A minibinder against lumazine synthase from Pelagicoccus

The target is 6,7-dimethyl-8-ribityllumazine synthase from Pelagicoccus, an enzyme of riboflavin biosynthesis. The binder is a helical protein of 68 residues.

Target sequence: MSQLSPSALKIDGSDFRIGVVAARFNEEYVAGLLDGALAALKQAGVADDAIVVERVPGANELPVAAKFLVDTGKFDAVIALGVVIAGGTRHYEMVSDSANHGLQQVAVTSGLPVVAGLIVGENEEQVRERCIGSIPKGSEFGQCALEMAKLRRNYL

Starting binder: ETELEAAQREALEAFRRQRGGRTTPAEEERLVRTIRILMQLANPDGEEEIGPESRAKMIEAAISIVRR

The site on the target centres on a helix running through Glu28 to Gln43. Along it, the small residues Ala31, Gly32, Gly36, Ala39 and Ala40 alternate with larger ones, including Asp35, Leu38 and Lys42. Beside it lie Arg128, Ile132, a loop containing Gly133 and Pro136, and Ser139. The binder approaches with its second and third helices and its C-terminal residue.

All structures and binding effects described here come from computation, and none has been measured. Each candidate carries one or more replacements and is compared with the template, the best design up to that point. Replacements always refer to the binder.

1. With L41N, the binder is predicted to hold the target more tightly than the starting design does. Leu41, in the binder's second helix, rests against the target's Ala39, Ala40 and Gln43. Asn41 instead forms hydrogen bonds with the target's Gln43 and Ser139. The binder's Leu38 also engages Gln43, through packing and a backbone hydrogen bond, while its Arg30 loses touch with the target's Ala31. An amide can both donate and accept hydrogen bonds, which probably suits this polar spot better than a hydrocarbon does. The candidate becomes the template.

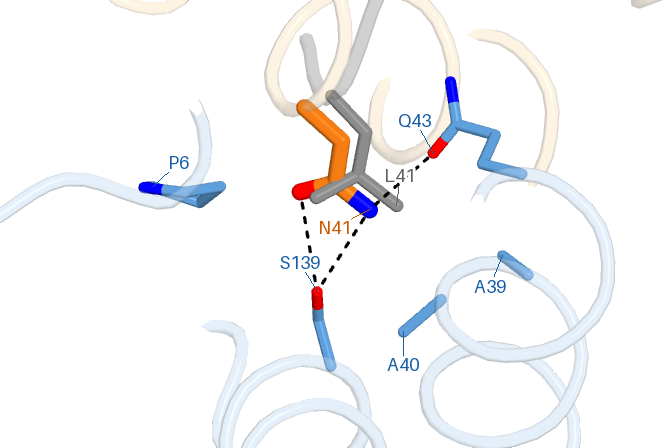
L41N beside the target's Ala39, Ala40, Gln43 and Ser139, with the old side chain in gray, the new one in orange and target residues in blue. The close-ups each come from a single predicted structure, whose polar contacts are dashed; some don't hold up in repeat predictions, and the text doesn't count them.

2. For binding to the target, R33Y/Q40E/A61L is computed to be beneficial. In the binder's second helix, Tyr33 lies against the target's Ile132 as Arg33 did, and position 40 has no lasting contact as either residue. In the third helix, Leu61 packs against the target's Lys42, which Ala61 only grazed. The binder's Glu29 gains a salt bridge to the target's Arg128. Its Ser64 and Arg68 give up hydrogen bonds to the target's Asp48, and Arg68 moves its packing from the target's Ile51 to the target's Leu38. Better nonpolar cover of Ile132 and of the Lys42 stem is a plausible explanation, but no single replacement can be credited. All three enter the template.

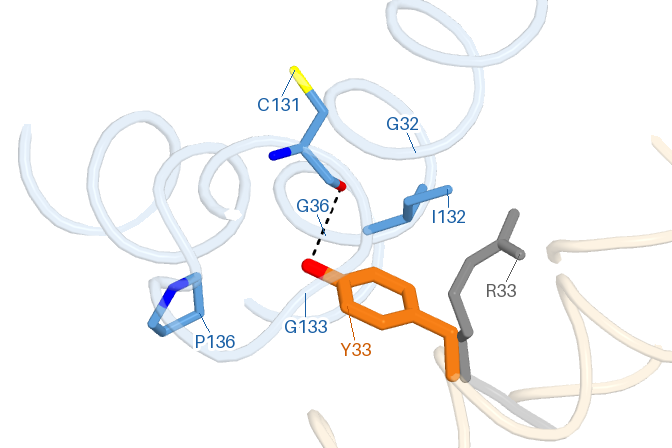
R33Y with the target's Gly32, Gly36, Ile132 and Pro136.

3. Should the binder carry Y33R/I37L/L61A, its affinity is expected to fall sharply. Arg33 still meets the target's Ile132, and Leu37 settles on the target's Pro136, but Ala61 scarcely reaches Lys42. The binder's Ser64 and Arg68 return to the target's Asp48, while its Glu29 and Arg36 lose their bonds to the target's Arg128 and Gly133. Two of these replacements undo earlier ones, and the contacts largely revert with them, suggesting that positions 33 and 61 influence how the whole binder sits. The template is retained.

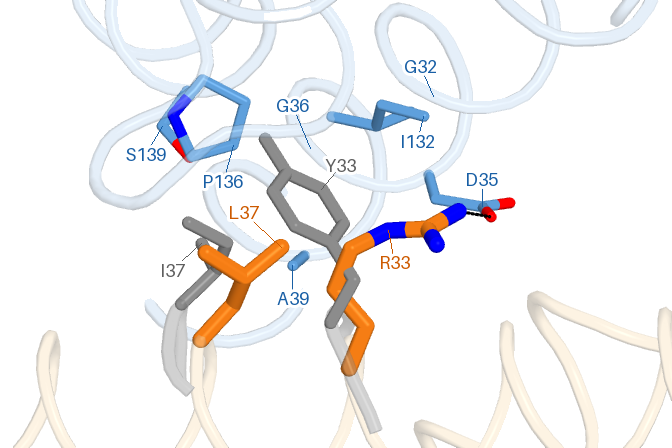
Y33R and I37L near the target's Gly36, Ile132 and Pro136.

4. Set against the template, N41D is predicted to be much worse. The binder's Asn41 bonds to the target's Gln43 and Ser139, whereas Asp41 only brushes them and the neighbouring Ala40. The two side chains are nearly identical in shape, so the difference is probably chemical. Aspartate lacks the amide's hydrogen bond donor and brings a charge that is costly to shield from water without a partner. Asn41 stays.

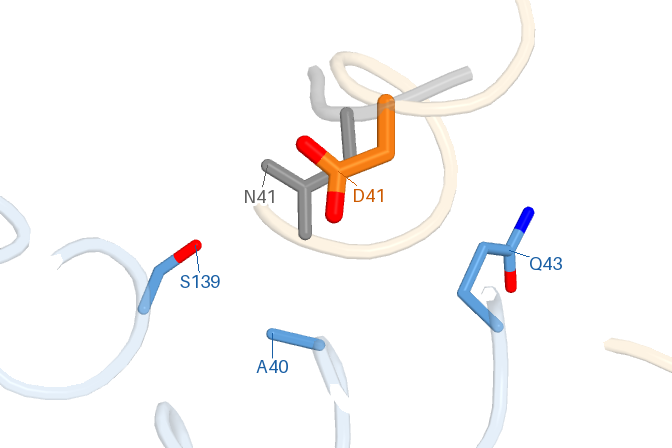
N41D with the target's Ala40, Gln43 and Ser139.

5. For the N41S variant, predicted affinity falls relative to the template. Ser41 makes only glancing contact with the target's Gln43 and forms neither of the asparagine's hydrogen bonds. The binder's Ile37 gains packing on the target's Pro136, which does not compensate. Serine is neutral and polar but appears too short to span the gap, so the replacement is dropped.

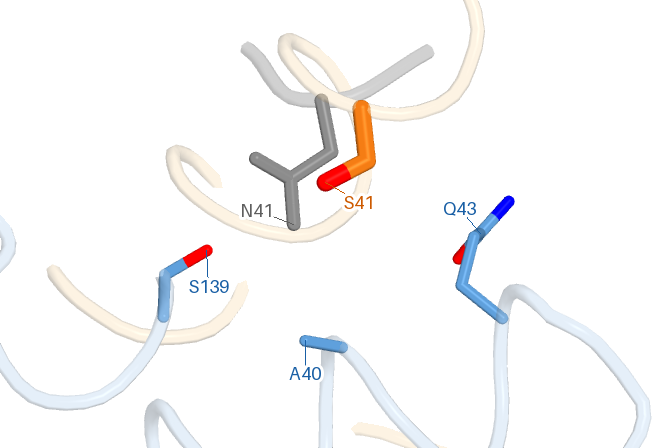
N41S facing the target's Ala40, Gln43 and Ser139.

6. With E29Q/R36E/M58L, the binder is predicted to hold the target more loosely. Gln29 loses the salt bridge to the target's Arg128, although it also escapes the like charge of the target's Glu28. Glu36 cannot donate the hydrogen bond that Arg36 gave to the backbone of the target's Gly133. Position 58, in the third helix, only skims the target's Gln43 before and after. The lost polar links from the second helix are the likely cause, though their shares cannot be separated. None of the three is kept.

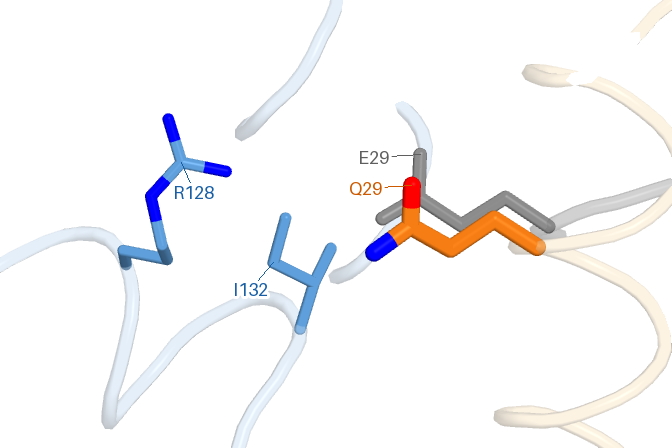
E29Q near the target's Arg128 and Ile132.

7. For binding to the target, I65A is computed to be very harmful. Ile65, in the binder's third helix, fits among the target's Asp35, Leu38, Ala39 and Lys42. With alanine there, the complex has no reliably predicted arrangement, so new contacts cannot be described. A methyl group presumably leaves empty the space that the branched side chain filled. Ile65 remains in the template.

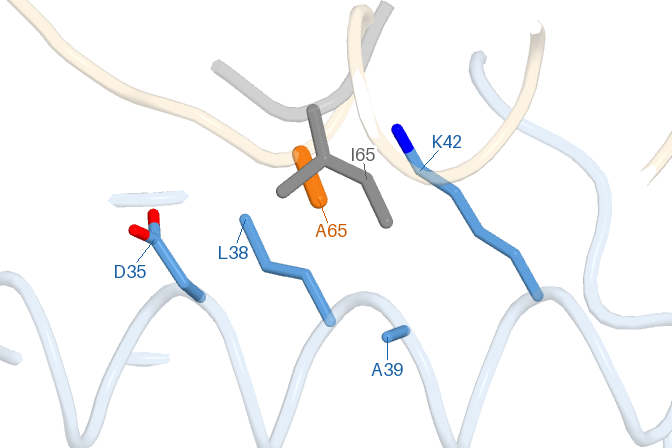
I65A with the target's Asp35, Leu38, Ala39 and Lys42.

8. Should the binder carry I37L, its affinity is expected to drop. In the template, Ile37 lightly touches the target's Ala39, Gln43, Pro136 and Ser139. Leu37 packs more firmly on Pro136, but the binder's Asn41, one helical turn away, loses its hydrogen bond to Ser139. Moving the side chain's branch point seems to buy a nonpolar contact at the price of a more useful polar one. This replacement may therefore account for part of the loss in candidate 3, and it is not adopted.

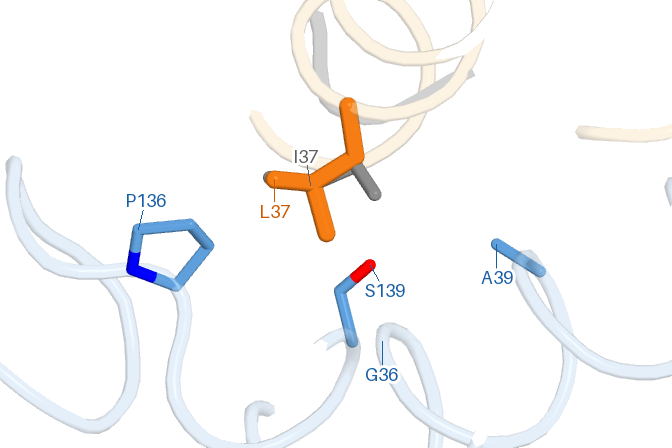
I37L among the target's Gly36, Ala39, Pro136 and Ser139.

9. Compared with the template, P44Y is predicted to be worse. Pro44, in the loop after the binder's second helix, has no persistent contact with the target, whereas Tyr44 reaches the target's Ala8. The added contact does not explain the decline. Proline restricts the backbone, and its removal may loosen the loop. The template keeps Pro44.

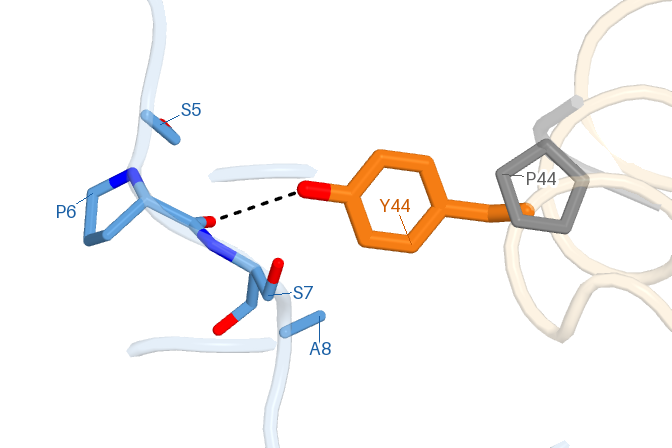
P44Y beside the target's Ser5, Pro6, Ser7 and Ala8.

10. For the R68W variant, predicted affinity declines. In the template, the binder's terminal Arg68 lays its stem on the target's Leu34 and Leu38 and forms a salt bridge with Asp35. Trp68 spreads over the target's Leu38, Lys42, Asp48, Ile51 and Val53, and the binder's Ile37 and Asn41 gain packing on the target's Pro136 and Gln43, respectively. The broader contact apparently cannot make up for the missing charge pair, so Arg68 is retained.

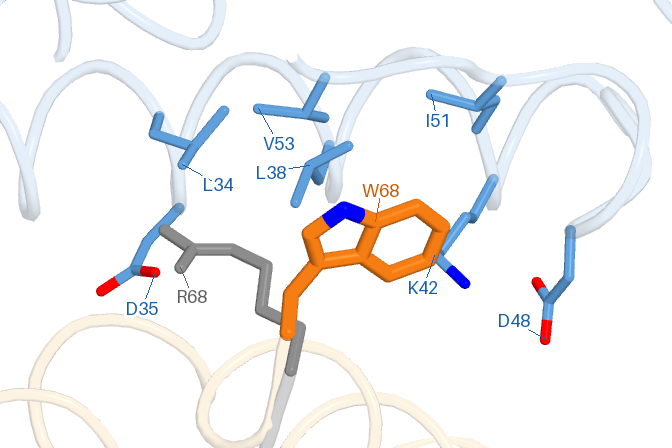
R68W with the target's Leu34, Asp35, Leu38, Lys42, Ile51 and Val53.

11. With Y33E/L38N/I65L, the binder is predicted to bind far more weakly. No dependable model of the complex emerges. In the template, Tyr33 covers the target's Ile132, the binder's Leu38 lies on the target's Ala39 and Gln43, and Ile65 sits against the target helix. The candidate makes the first two positions polar and reshapes the third. Lost nonpolar fit is a reasonable inference, but the damage cannot be assigned to one position. The template is unchanged.

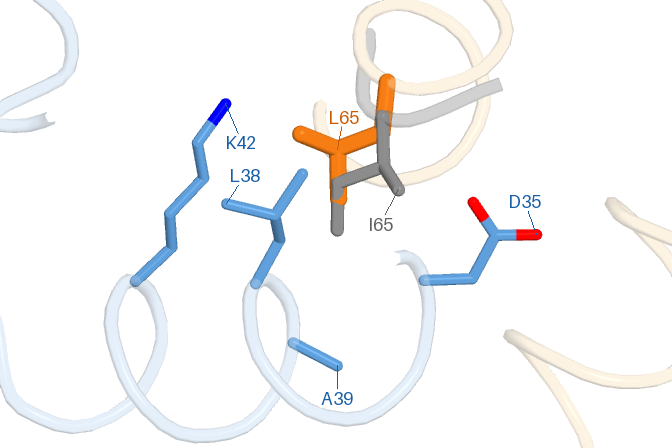
I65L, laid onto the template's pose, with the target's Asp35, Leu38, Ala39 and Lys42.

12. For binding to the target, R68I is computed to be harmful. Ile68 preserves contact with the target's Leu38 but gives up both the packing on Leu34 and the salt bridge to Asp35. A short, branched hydrocarbon seems to replace only part of what arginine offers here, and the candidate is set aside.

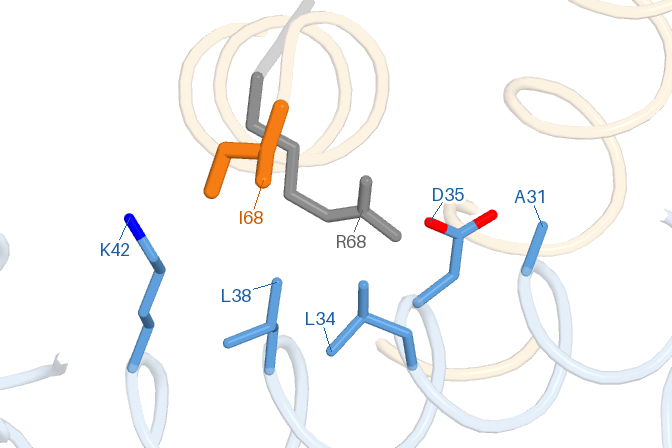
R68I near the target's Leu34, Asp35 and Leu38.

13. Should the binder carry R68M, its affinity is expected to decrease. Methionine is long and flexible like the arginine stem, yet Met68 packs only on the target's Leu38. The binder's Ile37 picks up contact with the target's Pro136. Tryptophan, isoleucine and methionine differ widely in shape, and all lose the bridge to the target's Asp35 and the contact with Leu34, pointing to arginine's combination of charge and reach. Arg68 stays.

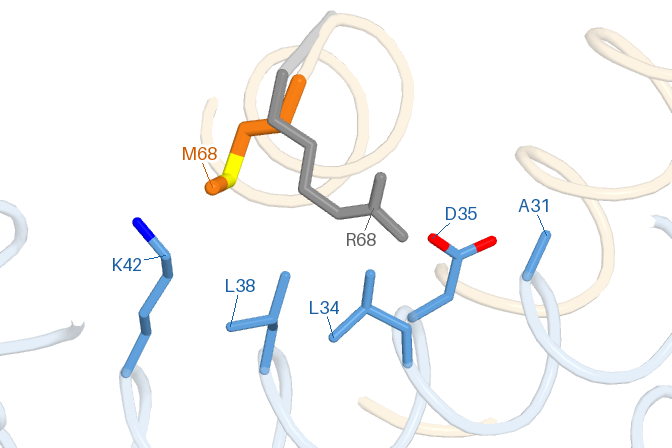
R68M with the target's Ala31, Leu34, Asp35 and Leu38.

14. Relative to the template, R30F is predicted to be far worse. Arg30, in the binder's second helix, forms its own salt bridge with the target's Asp35. With phenylalanine there, the binder cannot be placed on the target with confidence. The ring has no charge to offer the carboxylate and may also fit poorly against the target helix. The replacement is rejected.

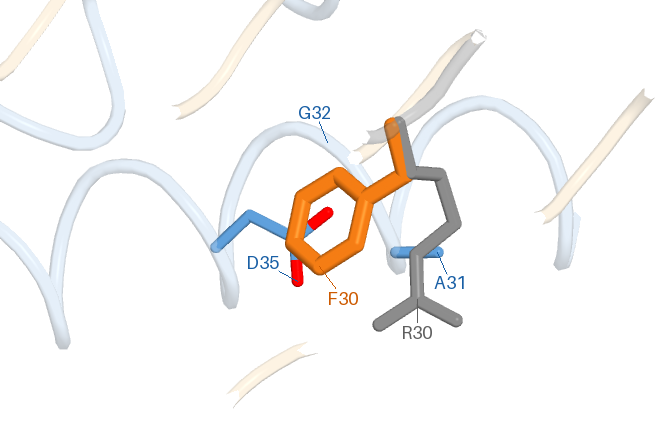
R30F, superposed on the template's pose, beside the target's Ala31, Gly32 and Asp35.

15. For the R67Q variant, predicted affinity rises relative to the template. Position 67 lies at the end of the binder's third helix, and neither arginine nor glutamine keeps a contact with the target. The contacts therefore do not explain the gain. Removing a positive charge next to the binder's Arg68 might have an indirect effect, but this is conjecture. The candidate becomes the template.

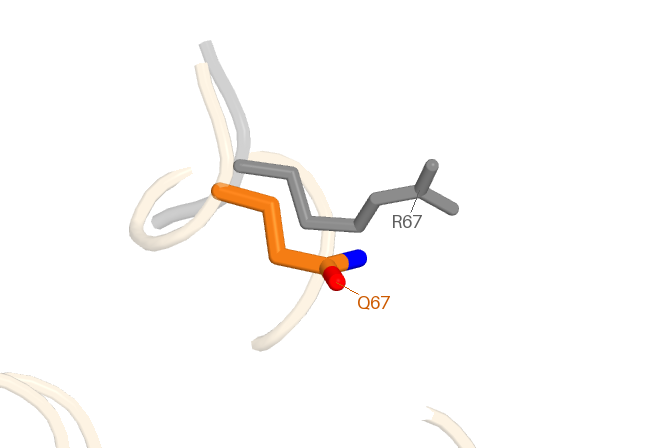
R67Q, with no target residue close enough to be drawn.

16. With Y33V/N41T/P44I, the binder is predicted to hold the target much more loosely. Val33 touches the target's Pro136 in place of Ile132. Thr41 barely reaches the target's Gln43, and the hydrogen bonds to it and Ser139 disappear. Ile44 only grazes the target's Ala8 and Lys10. Threonine's behaviour resembles that of serine in candidate 5, though the other replacements may add to the loss. The template stands.

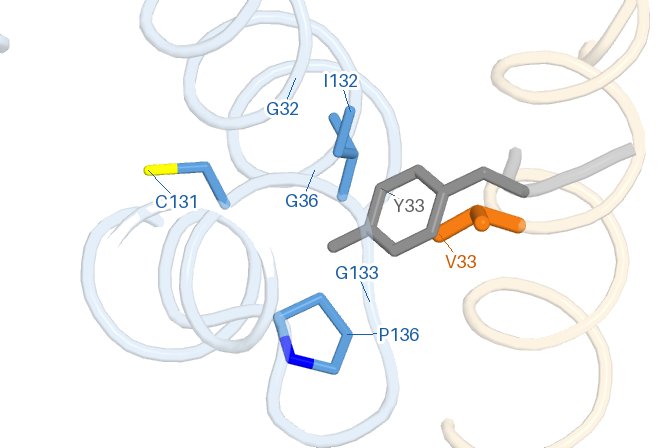
Y33V near the target's Gly32, Ile132 and Pro136.

17. For binding to the target, T34I/R36M/R68L is computed to be strongly harmful. Ile34 packs against the target's Asp35, which Thr34 hardly touched. Met36 loses the hydrogen bond to the backbone of the target's Gly133, and Leu68 loses the bridge to Asp35 while only skimming the target's Leu38. The binder's Glu29 and Arg30 also part from the target's Arg128 and Ala31, respectively. Together, the replacements put hydrocarbon beside a carboxylate while removing one of its partners, which is probably unfavourable. None is carried forward.

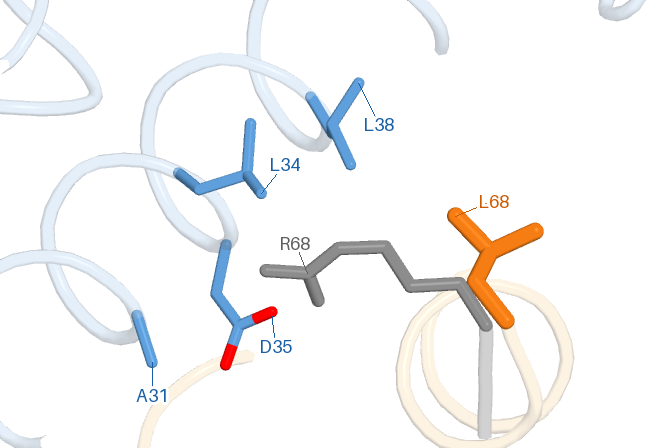
R68L with the target's Leu34, Asp35 and Leu38.

18. Should the binder carry L38F, its affinity is expected to fall steeply. Phe38 keeps the leucine's packing on the target's Ala39 and Gln43, along with the backbone hydrogen bond to Gln43. The changes lie elsewhere: the binder's Asn41 loses its bond to Gln43, its Arg30 leaves the target's Ala31, and its Ile37 gains contact with Ala39. The larger ring may nudge the second helix out of position. The binder keeps Leu38.

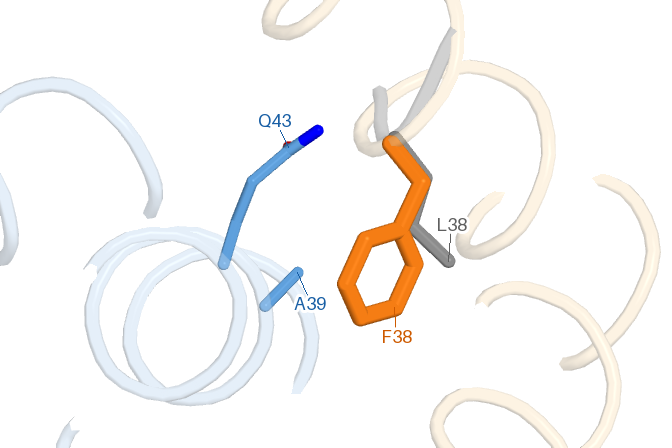
L38F against the target's Ala39 and Gln43.

19. Compared with the template, T2S/L38I/N41M is predicted to be much worse. The modelling yields no trustworthy placement of the binder. Its Thr2 has no regular contact with the target, but its Leu38 and Asn41 both engage the target's Gln43. Isoleucine moves the branch closer to the backbone, and methionine cannot reproduce the amide's hydrogen bonds. These two changes are the likelier causes, although neither is tested alone. The template is retained.

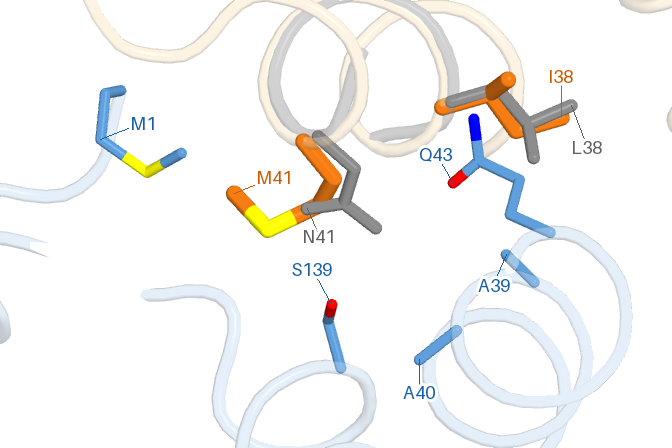
N41M and L38I, laid onto the template's pose, with the target's Ala39, Ala40, Gln43 and Ser139.

The best design overall is candidate 15, which carries R33Y/Q40E/L41N/A61L/R67Q. It is predicted to bind far better than the starting design, and its interface is modelled with confidence.

Final binder: ETELEAAQREALEAFRRQRGGRTTPAEEERLVYTIRILMENANPDGEEEIGPESRAKMIELAISIVQR

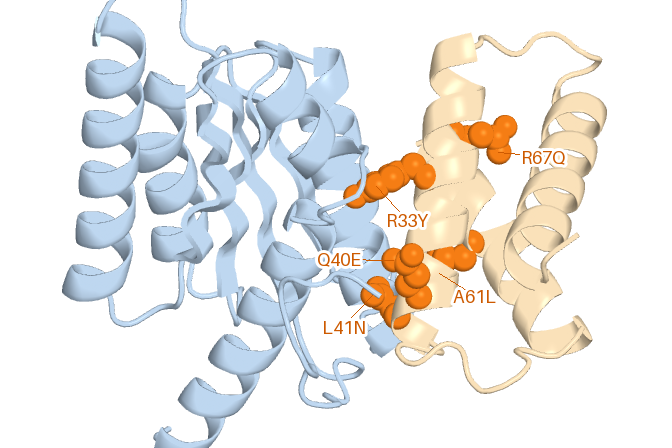
The final complex, with the target in pale blue, the binder in pale orange and side chains that differ from the start as orange spheres.

Against this target, the predictions favor closely fitted nonpolar side chains flanked by specific polar partners. Binder position 65 needs enough bulk, supplied by isoleucine, to fill the space by the target's Leu38 and Ala39. Position 38 does best as leucine against the target's Ala39 and Gln43. Position 41 calls for asparagine, a neutral amide that reaches the target's Gln43 and Ser139. Arginines at positions 30 and 68 pair with the target's Asp35. The binder's Tyr33 on the target's Ile132, Leu61 on Lys42, Glu29 opposite Arg128 and Arg36 at the Gly133 backbone are also favored, although they were varied only in combination. Glutamine is preferred to arginine at position 67 for reasons the contacts do not reveal.

The predictions argue against a charged or shortened side chain at binder position 41, alanine at 65, phenylalanine at 30 or 38, and nonpolar residues at 68. They also discourage leucine at 37 and tyrosine in place of the loop proline at 44. Extra packing is not favored where it costs a hydrogen bond to the target's Gln43 or Ser139, or a salt bridge to its Asp35.